# Nanobody substitutions against the endoribonuclease YoeB

The target is the bacterial endoribonuclease YoeB: MGYKLKFSKYALKDAKRLEECGLDKKAKEILKILKENPYQNPPPYEKLKGNLRGKLSRRINIQHRIIYEVLDEEKIVKIYRMWTHYK

The starting nanobody, numbered sequentially rather than by an antibody scheme, is: QVQLVESGGGLVQAGGSLRLSCAASGSSIVYYLMGWYRQAPGKQREVVATSDVFSITDYADSVKGRFTISRDNDKNTVDLQMNNLKPEDTADYYCRAEINLIDEPDRVYWGQGTQVTVSS

In silico complex, binder last:
């Protein structure tokens, strides 16, 4: 039983940017994990805090993470971002 | 709000090849799950091939190894290369685009279809 992925508009643009930069292989691996079991460990994930409480994070590389939320009853994974901007 | 127009259908002998093309306008297909579907007379419409937003492809078992879906985001097209065609591949073929956004119903768009007839 799998999960359906739904994307923010920002996450769709992030996915394309990762592909253009050649960073998409790890992102694809993580998205496949999320479709099958968003709680799979290993690889590890982090539970976010503060204003991101209820969301999870998995690393793509040292800089970028996938930020997502799991709706277990609906079997939906909401993908919010896949690109991390440092200011 | 994407419009889809299929082309490339026709009559072909069994064992032959055809290439279907789906031209999209009004929006970039880069954000869409794209697919080819078909409907034979008296049957339900069925999935043939899909290409998701990461260009990961999936195929119906009946066409694996014979059909290839490819997307060209620069031309805004999705093609279906059909090789080693069989009479059972005879159907109307439809292009489908689906966008799956957070907190919105899924949006699905269909083309008008193109007829493929495979004669024995």
């Amino acid at each position: 039983m799998g999960y359906k992925l739904k994307f923010s508009k920002y996450a769709l643009k992030d996915a394309k940017r990762l592909e253009e930069c050649g960073l998409d292989k790890k992102a694809k691996e993580i998205l496949k994990i999320l479709k099958e079991n968003p709680y799979q460990n290993p690889p590890p994930y982090e539970k976010l805090k503060g204003n991101l409480r209820g969301k999870l994070s998995r690393r793509i590389n040292i800089q970028h993470r996938i930020i997502y939320e799991v709706l277990d009853e609906e079997k939906i994974v909401k993908i919010y971002r896949m690109w991390t901007h440092y200011k | 709000q994407v419009q889809l127009v299929e082309s490339g259908g026709g009559l072909v002998q069994a064992g032959g090849s055809l290439r279907l093309s789906c031209a999209a306008s009004g929006s970039s297909i880069v954000y869409y799950l794209m697919g080819w579907y078909r409907q034979a007379p008296g049957k339900q419409r069925e999935v043939v091939a899909t290409s998701d937003v990461f260009s990961i492809t999936d195929y119906a078992d009946s066409v694996k190894g014979r059909f290839t879906i490819s997307r060209d985001n620069d031309k805004n097209t999705v093609d279906l290369q059909m090789n080693n065609l069989k009479p059972e591949d005879t159907a109307d073929y439809y292009c489908r685009a689906e966008i799956n956004l957070i907190d919105e119903p899924d949006r699905v768009y269909w083309g008008q279809g193109t007829q493929v007839t495979v004669s024995s």

All structures and binding effects here are a prediction model's plausible estimates, not measurements.

## L101I

In the binder's CDR3, L101 rests against target K9 and makes a backbone hydrogen bond to K6. If you tried L101I, what outcome for binding would you anticipate?

A predicted improvement, so this mutant becomes the incumbent. I101 touches target L12 as well as K9, and the binder repositions, bringing its V53 against target F7 and L12. Better nonpolar packing may outweigh the loss of the K6 hydrogen bond and of salt bridges to target K4 and K78.

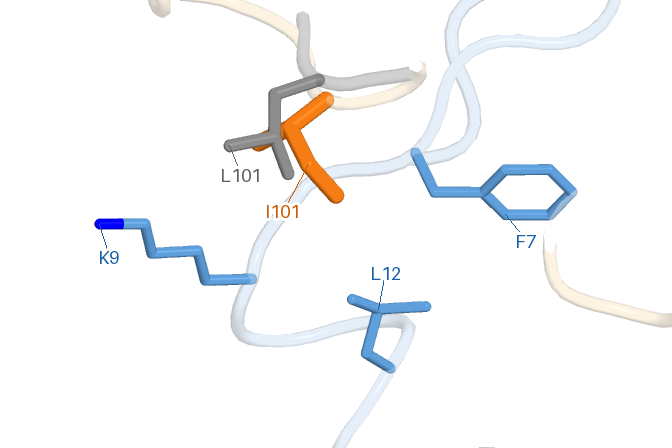
L101I beside target F7, K9 and L12, with the old side chain gray, the new one orange and target residues blue. The close-ups each come from a single predicted structure, whose polar contacts are dashed; the text goes by what most predictions agree on, which may be fewer bonds.

## L33I and D106K

Binder L33, in CDR1, lies against target K4, while D106, in CDR3, forms a salt bridge with target K6. Does the mutant with L33I and D106K lose predicted affinity?

No, modelled affinity is preserved, and the incumbent stays. I33 only grazes target K4 and L5, and K106 finds no lasting partner. The salt bridge seems dispensable, although new contacts from binder F54 could be compensating.

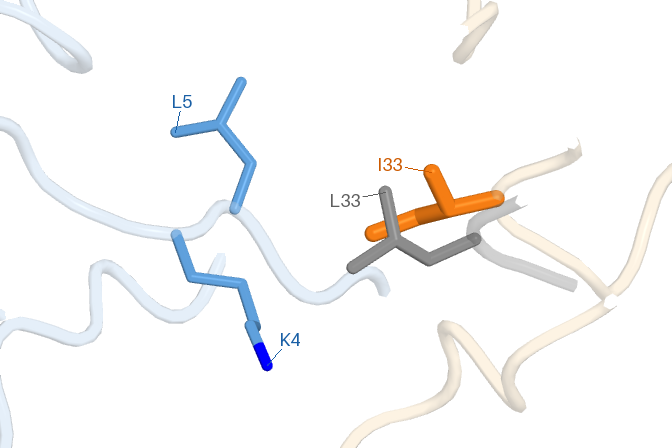
L33I beside target K4 and L5.

## T57Y

Binder T57, in CDR2, just brushes target K35. Can you tell whether T57Y improves or worsens predicted binding?

Neither; it looks neutral in the model and is not kept. Y57 makes no consistent contact, so its ring probably has nothing to bury itself against.

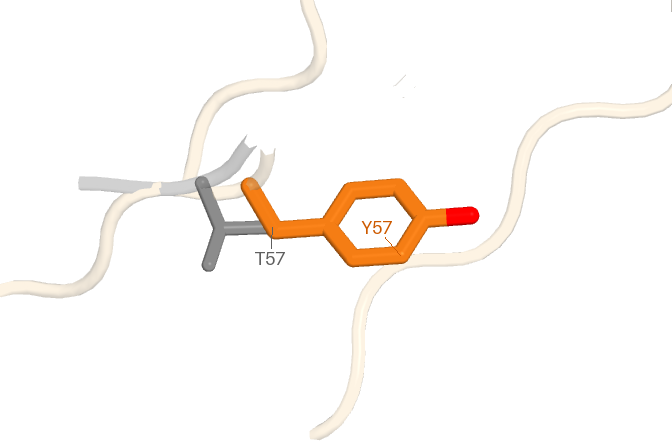
T57Y, with no target residue close enough to draw.

## D52P

Binder D52, in CDR2, sits against target F7. Would the D52P mutant be expected to bind less well than the incumbent?

Yes, less well. P52 leaves the target, and nearby binder F54 also loses F7. Proline restricts the backbone and may distort this loop.

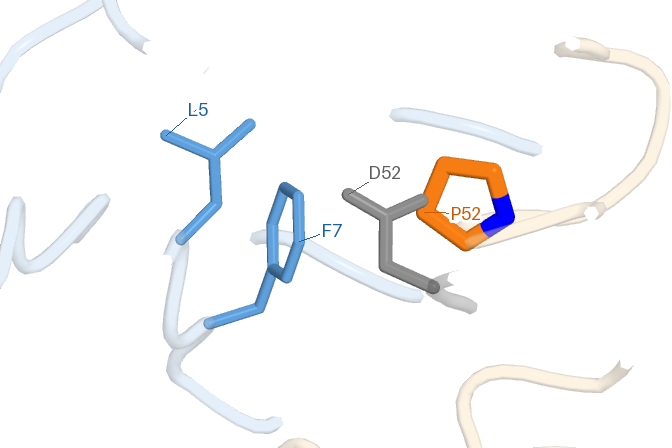
D52P beside target L5 and F7.

## I99V

Binder I99, in CDR3, has only a glancing contact with target K6. Is I99V harmful or helpful to the modelled complex?

Neither; it is roughly neutral, and I99 stays. Valine skims K6 in the same way, suggesting that the deleted carbon contributes little.

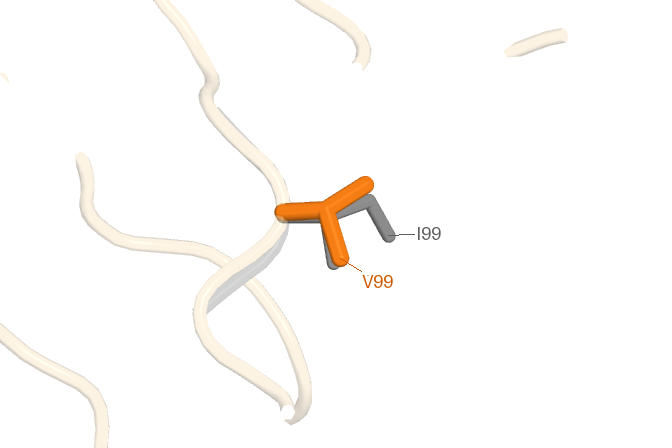
I99V, with no target residue near enough to show.

## I101H

Binder I101 leans on K9 and L12 in a target helix. What would you anticipate for binding if you tried I101H?

A large predicted decline. H101 touches target S8 and K9 and hydrogen-bonds to the K9 backbone, but gives up L12. The salt bridges from binder D58 to target K35 and binder E104 to target K9 also vanish. A polar ring seems a poor substitute for an aliphatic side chain here.

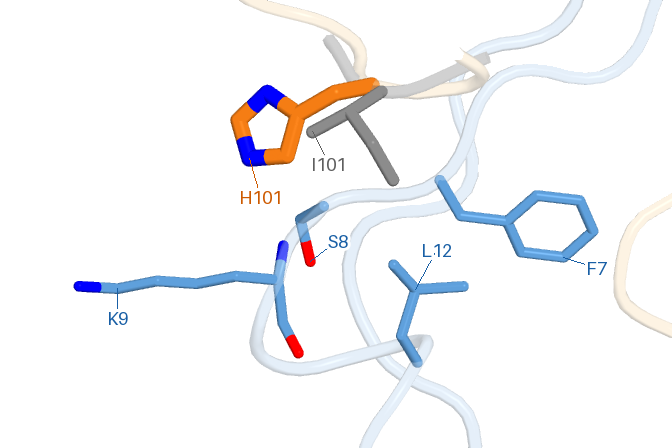
I101H among target F7, S8, K9 and L12.

## N100Y

In CDR3, binder N100 hydrogen-bonds to the backbone of target L5 and pairs its own backbone with that of target F7. Does the N100Y mutant lose computed affinity?

Yes, a great deal. The model cannot place this binder with confidence, so its contacts are unknown. Tyrosine may be too bulky where the two backbones meet.

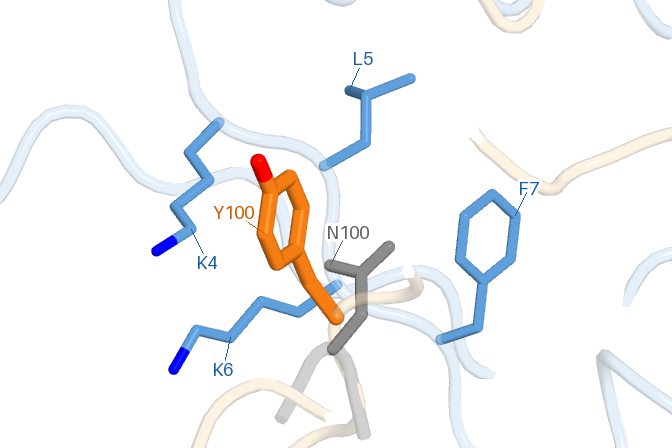
N100Y alongside target K4, L5, K6 and F7.

## I99L

Binder I99 lies at the fringe of the interface, grazing target K6. Does I99L improve or worsen predicted binding?

It worsens it. L99 has no lasting target contact, and binder D58 loses target K35. These contacts hardly explain the result, but since valine is tolerated, branching next to the backbone may help shape CDR3.

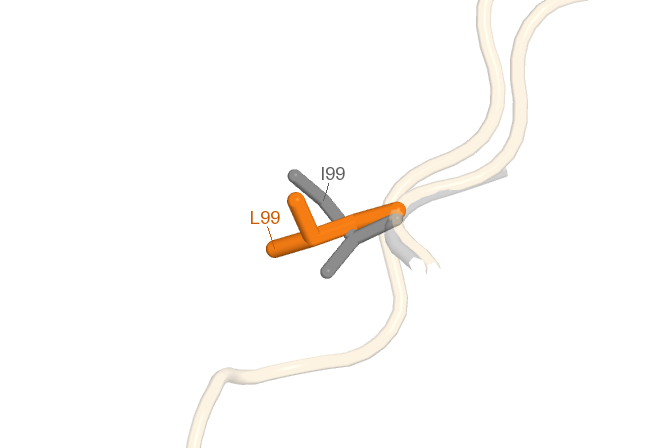
I99L, with no target residue within drawing range.

## Y31W

Binder Y31, in CDR1, rests on target L12. Would you expect the Y31W mutant to bind less well than the incumbent?

Yes, far less well in the prediction. The binder shifts, and W31 meets target A15, K28 and L31 and hydrogen-bonds to E19. This overlaps the patch that binder F54 covers in the incumbent, so the larger ring may upset a better arrangement.

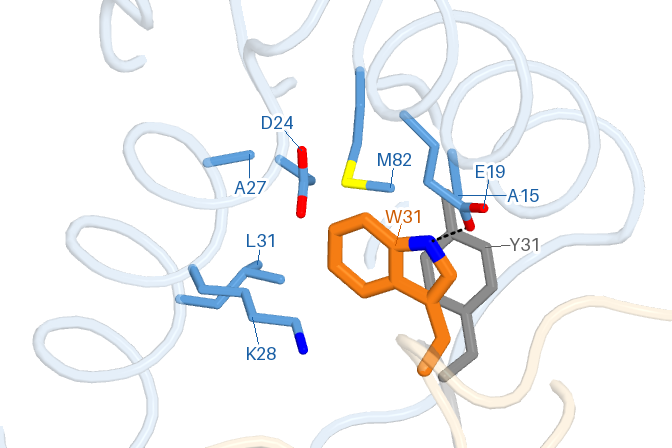
Y31W near target A15, E19, K28 and L31, with the old binder overlaid on the new pose.

## L33A

The side chain of binder L33 reaches target K4. Is L33A predicted to harm or help the complex?

It is harmful. A33 falls short of the target, and binder D52 replaces D58 as the salt-bridge partner of target K35. Since the mutant carrying isoleucine here holds up, nonpolar bulk may support the neighboring loops.

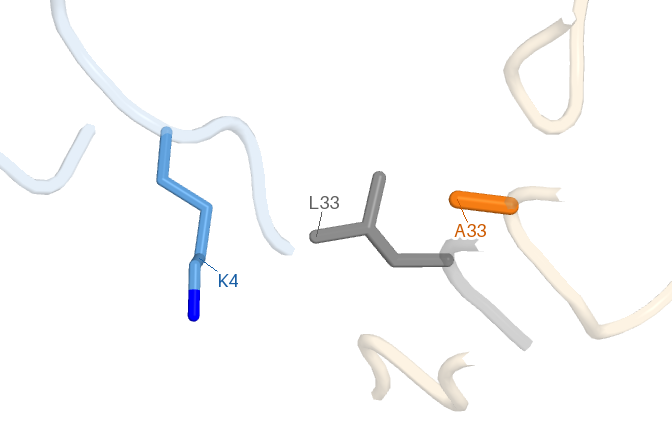
L33A beside target K4.

## V53N and N100V

Binder V53, in CDR2, touches target F7 and L12, while N100 hydrogen-bonds to the backbones of target L5 and F7. If you tried V53N with N100V, what outcome would you anticipate?

A decline in predicted binding. V100 loses the L5 bond but keeps the F7 pairing and adds packing against F7. N53 retains F7 but loses L12. An amide may suit this nonpolar surface poorly, though the two effects cannot be separated.

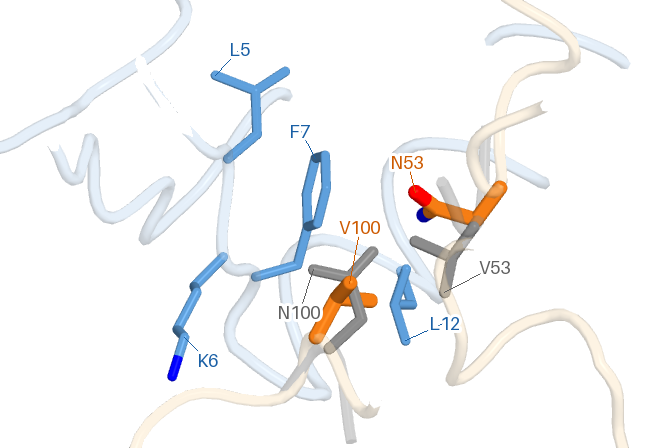
N100V and V53N near target L5, K6, F7 and L12.

## F54Y and I101F

Binder F54, in CDR2, nestles among target F7, A15, K28, L31 and M82, while I101 touches target K9 and L12. Does the mutant with F54Y and I101F lose modelled affinity?

Yes, heavily. Both residues keep their partners, with Y54 adding target A27 and F101 adding S8. The contacts do not explain the loss, and this mutant alone cannot show which substitution causes it.

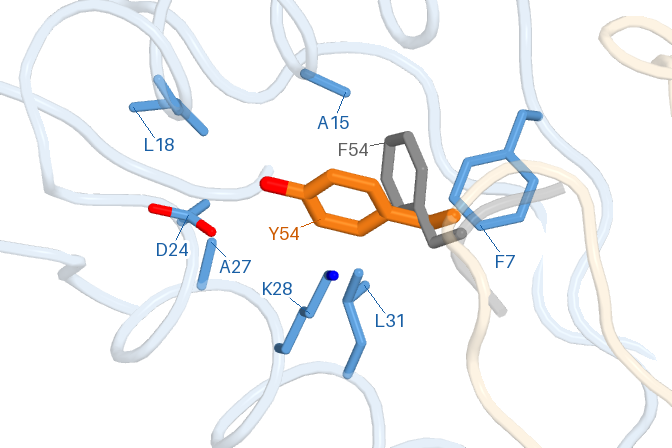
F54Y among target F7, A15, L18, D24, A27, K28 and L31.

## I101F

Binder I101 sits against target K9 and L12. Can you tell whether I101F by itself improves or worsens computed binding?

It worsens it greatly, enough to account for the previous result without F54Y. F101 still touches both residues, but binder L33 loses target K4 and binder D58 loses target K35. Together with histidine, this suggests that a ring here disturbs the wider fit.

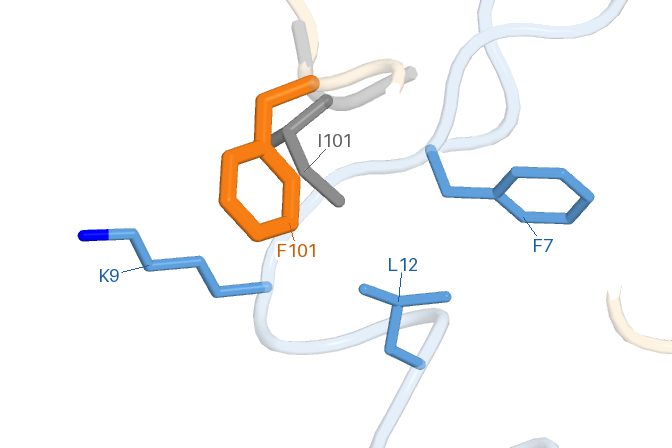
I101F beside target F7, K9 and L12.

## D52I and F54K

Binder D52 touches target F7, and F54 fills the patch around target A15, K28 and L31. Would the mutant with D52I and F54K be predicted to bind less well than the incumbent?

Yes, less well. I52 keeps F7, but K54 merely brushes target E19, and the binder shifts so that its Y31 and V53 leave target L12. Losing the aromatic anchor is the likelier cause, though neither substitution is tested alone.

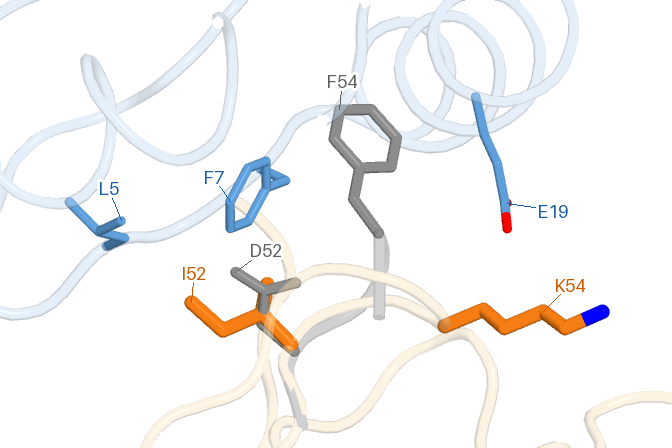
F54K and D52I near target L5, F7 and E19, with the old binder overlaid on the new pose.

## L33P and I102F

Binder L33 touches target K4. I102, in CDR3, lies against target K6, F7, S8, K78 and Y80 and pairs its backbone with F7. Is combining L33P and I102F harmful or helpful to the modelled complex?

Very harmful, with no reliable binding arrangement emerging. Proline could disrupt the binder's fold, phenylalanine could overfill its site, or both.

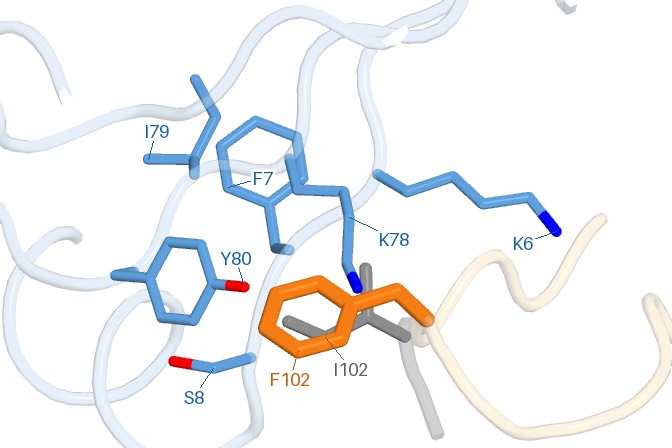
I102F among target K6, F7, S8, K78, I79 and Y80.

## L33N and N100T

Binder L33 contacts target K4, and N100 bonds to the backbones of target L5 and F7. What would you anticipate from L33N with N100T?

A large drop in predicted binding. N33 disengages from the target, while T100 keeps only the F7 pairing. Both small polar residues seem to give up contacts without adding packing, but their shares of the loss are unknown.

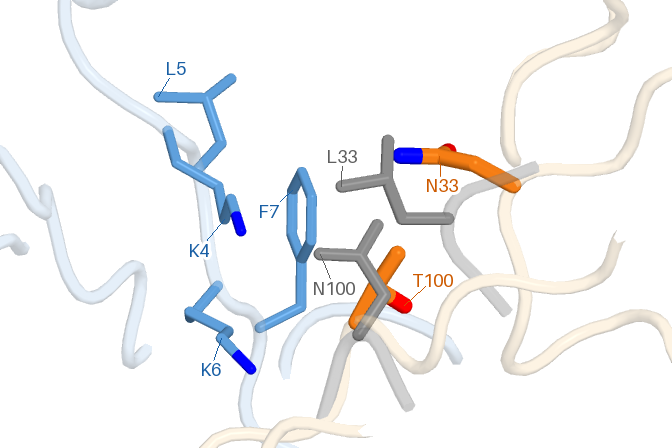
N100T and L33N near target K4, L5, K6 and F7.

## I56V

Binder I56, in CDR2, lies against L31 and K35 on a target helix. Does the I56V mutant lose predicted affinity?

Yes, it does. V56 only skims target K32, and the binder moves, pulling its V53 off target F7 and L12. Isoleucine's extra reach probably helps seat CDR2.

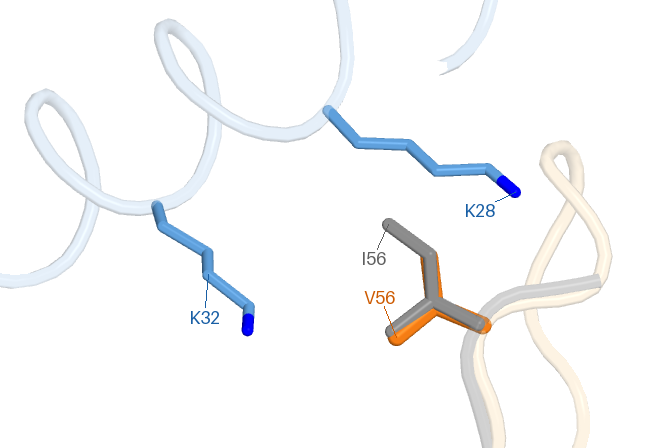
I56V near target K28 and K32, with the old binder overlaid on the new pose.

## N100I

Binder N100 offers its side-chain amide to the backbone of target L5 and pairs its main chain with F7. Does N100I improve or worsen modelled binding?

It improves it, and this mutant becomes the incumbent. I100 gives up the L5 bond but keeps the pairing and presses against F7. Binder F54 trades target F7 for L18 and E19, and binder D52 gains a salt bridge to target K35. Isoleucine may supply useful nonpolar bulk without tyrosine's crowding. Valine also reaches F7, but its mutant carries V53N, which clouds the comparison.

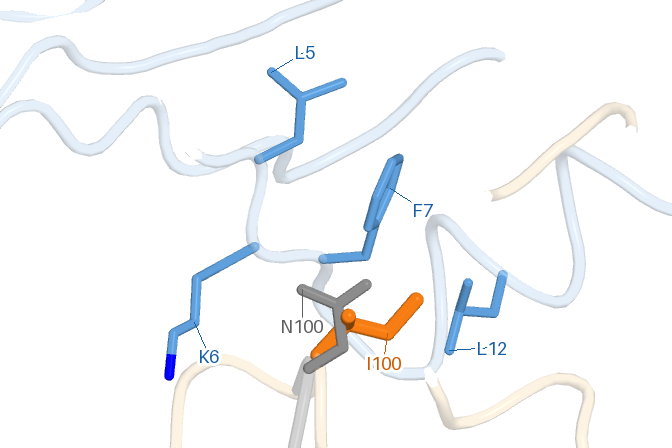
N100I beside target L5, K6, F7 and L12.

## D52L and I101L

In the new incumbent, binder D52 forms a salt bridge with target K35, and I101 touches target K9. Would the mutant with D52L and I101L be expected to bind less well?

No, it is predicted to bind better and becomes the incumbent. L52 settles against target L5 and F7, binder D58 takes over the K35 salt bridge, and L101 still touches K9. Replacing a charge beside F7 with a nonpolar side chain is a plausible reason, but neither substitution is isolated.

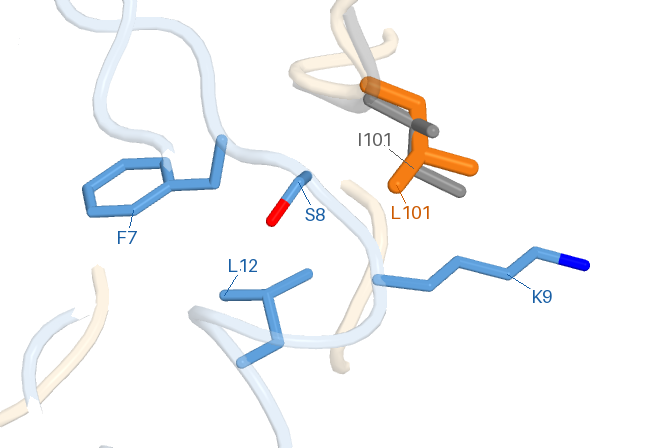
I101L beside target F7, S8, K9 and L12.

## The overall best design

This last mutant is the best, with a confidently modelled interface and far better predicted binding than the start. Position 101 is leucine again, so only D52L and N100I remain.

Its sequence is: QVQLVESGGGLVQAGGSLRLSCAASGSSIVYYLMGWYRQAPGKQREVVATSLVFSITDYADSVKGRFTISRDNDKNTVDLQMNNLKPEDTADYYCRAEIILIDEPDRVYWGQGTQVTVSS

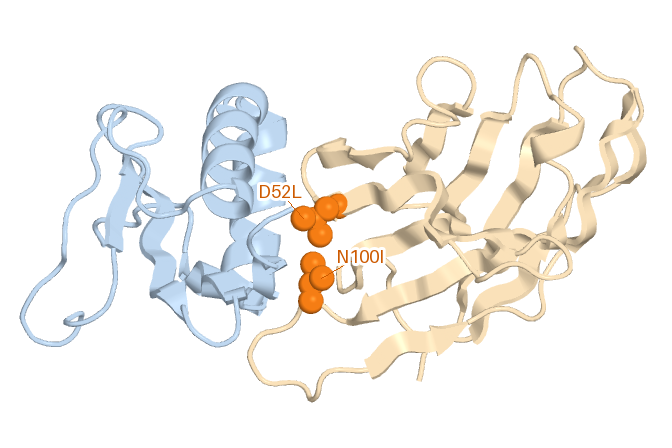
The final complex, with the target pale blue, the binder pale orange and side chains that differ from the start as orange spheres.

## What YoeB wants from a binder

The predictions favor nonpolar packing around target F7. Binder I100 and I102 pair their backbones with it, L52 and V53 close in from CDR2, and I102 extends to target K78 and Y80. Position 101, against target K9, does best with leucine or isoleucine.

On the target's helices, the favored design places an aromatic F54 among target A15, L18, A27 and L31, with I56 reaching target L31 and K35. Binder V30, Y31 and I100 cover target L12. Binder E98, D106 and D58 pair with target K4, K6 and K35, respectively, though predicted gains can survive the loss of individual salt bridges.

The predictions argue against rings at binder positions 100 and 101, tryptophan at 31, proline at 52, leucine at 99, and trimming L33 or I56. Mutants with polar replacements at 33, 53 or 54, or with phenylalanine at 102, also fare worse, but each carries a second substitution, so those cautions are less certain.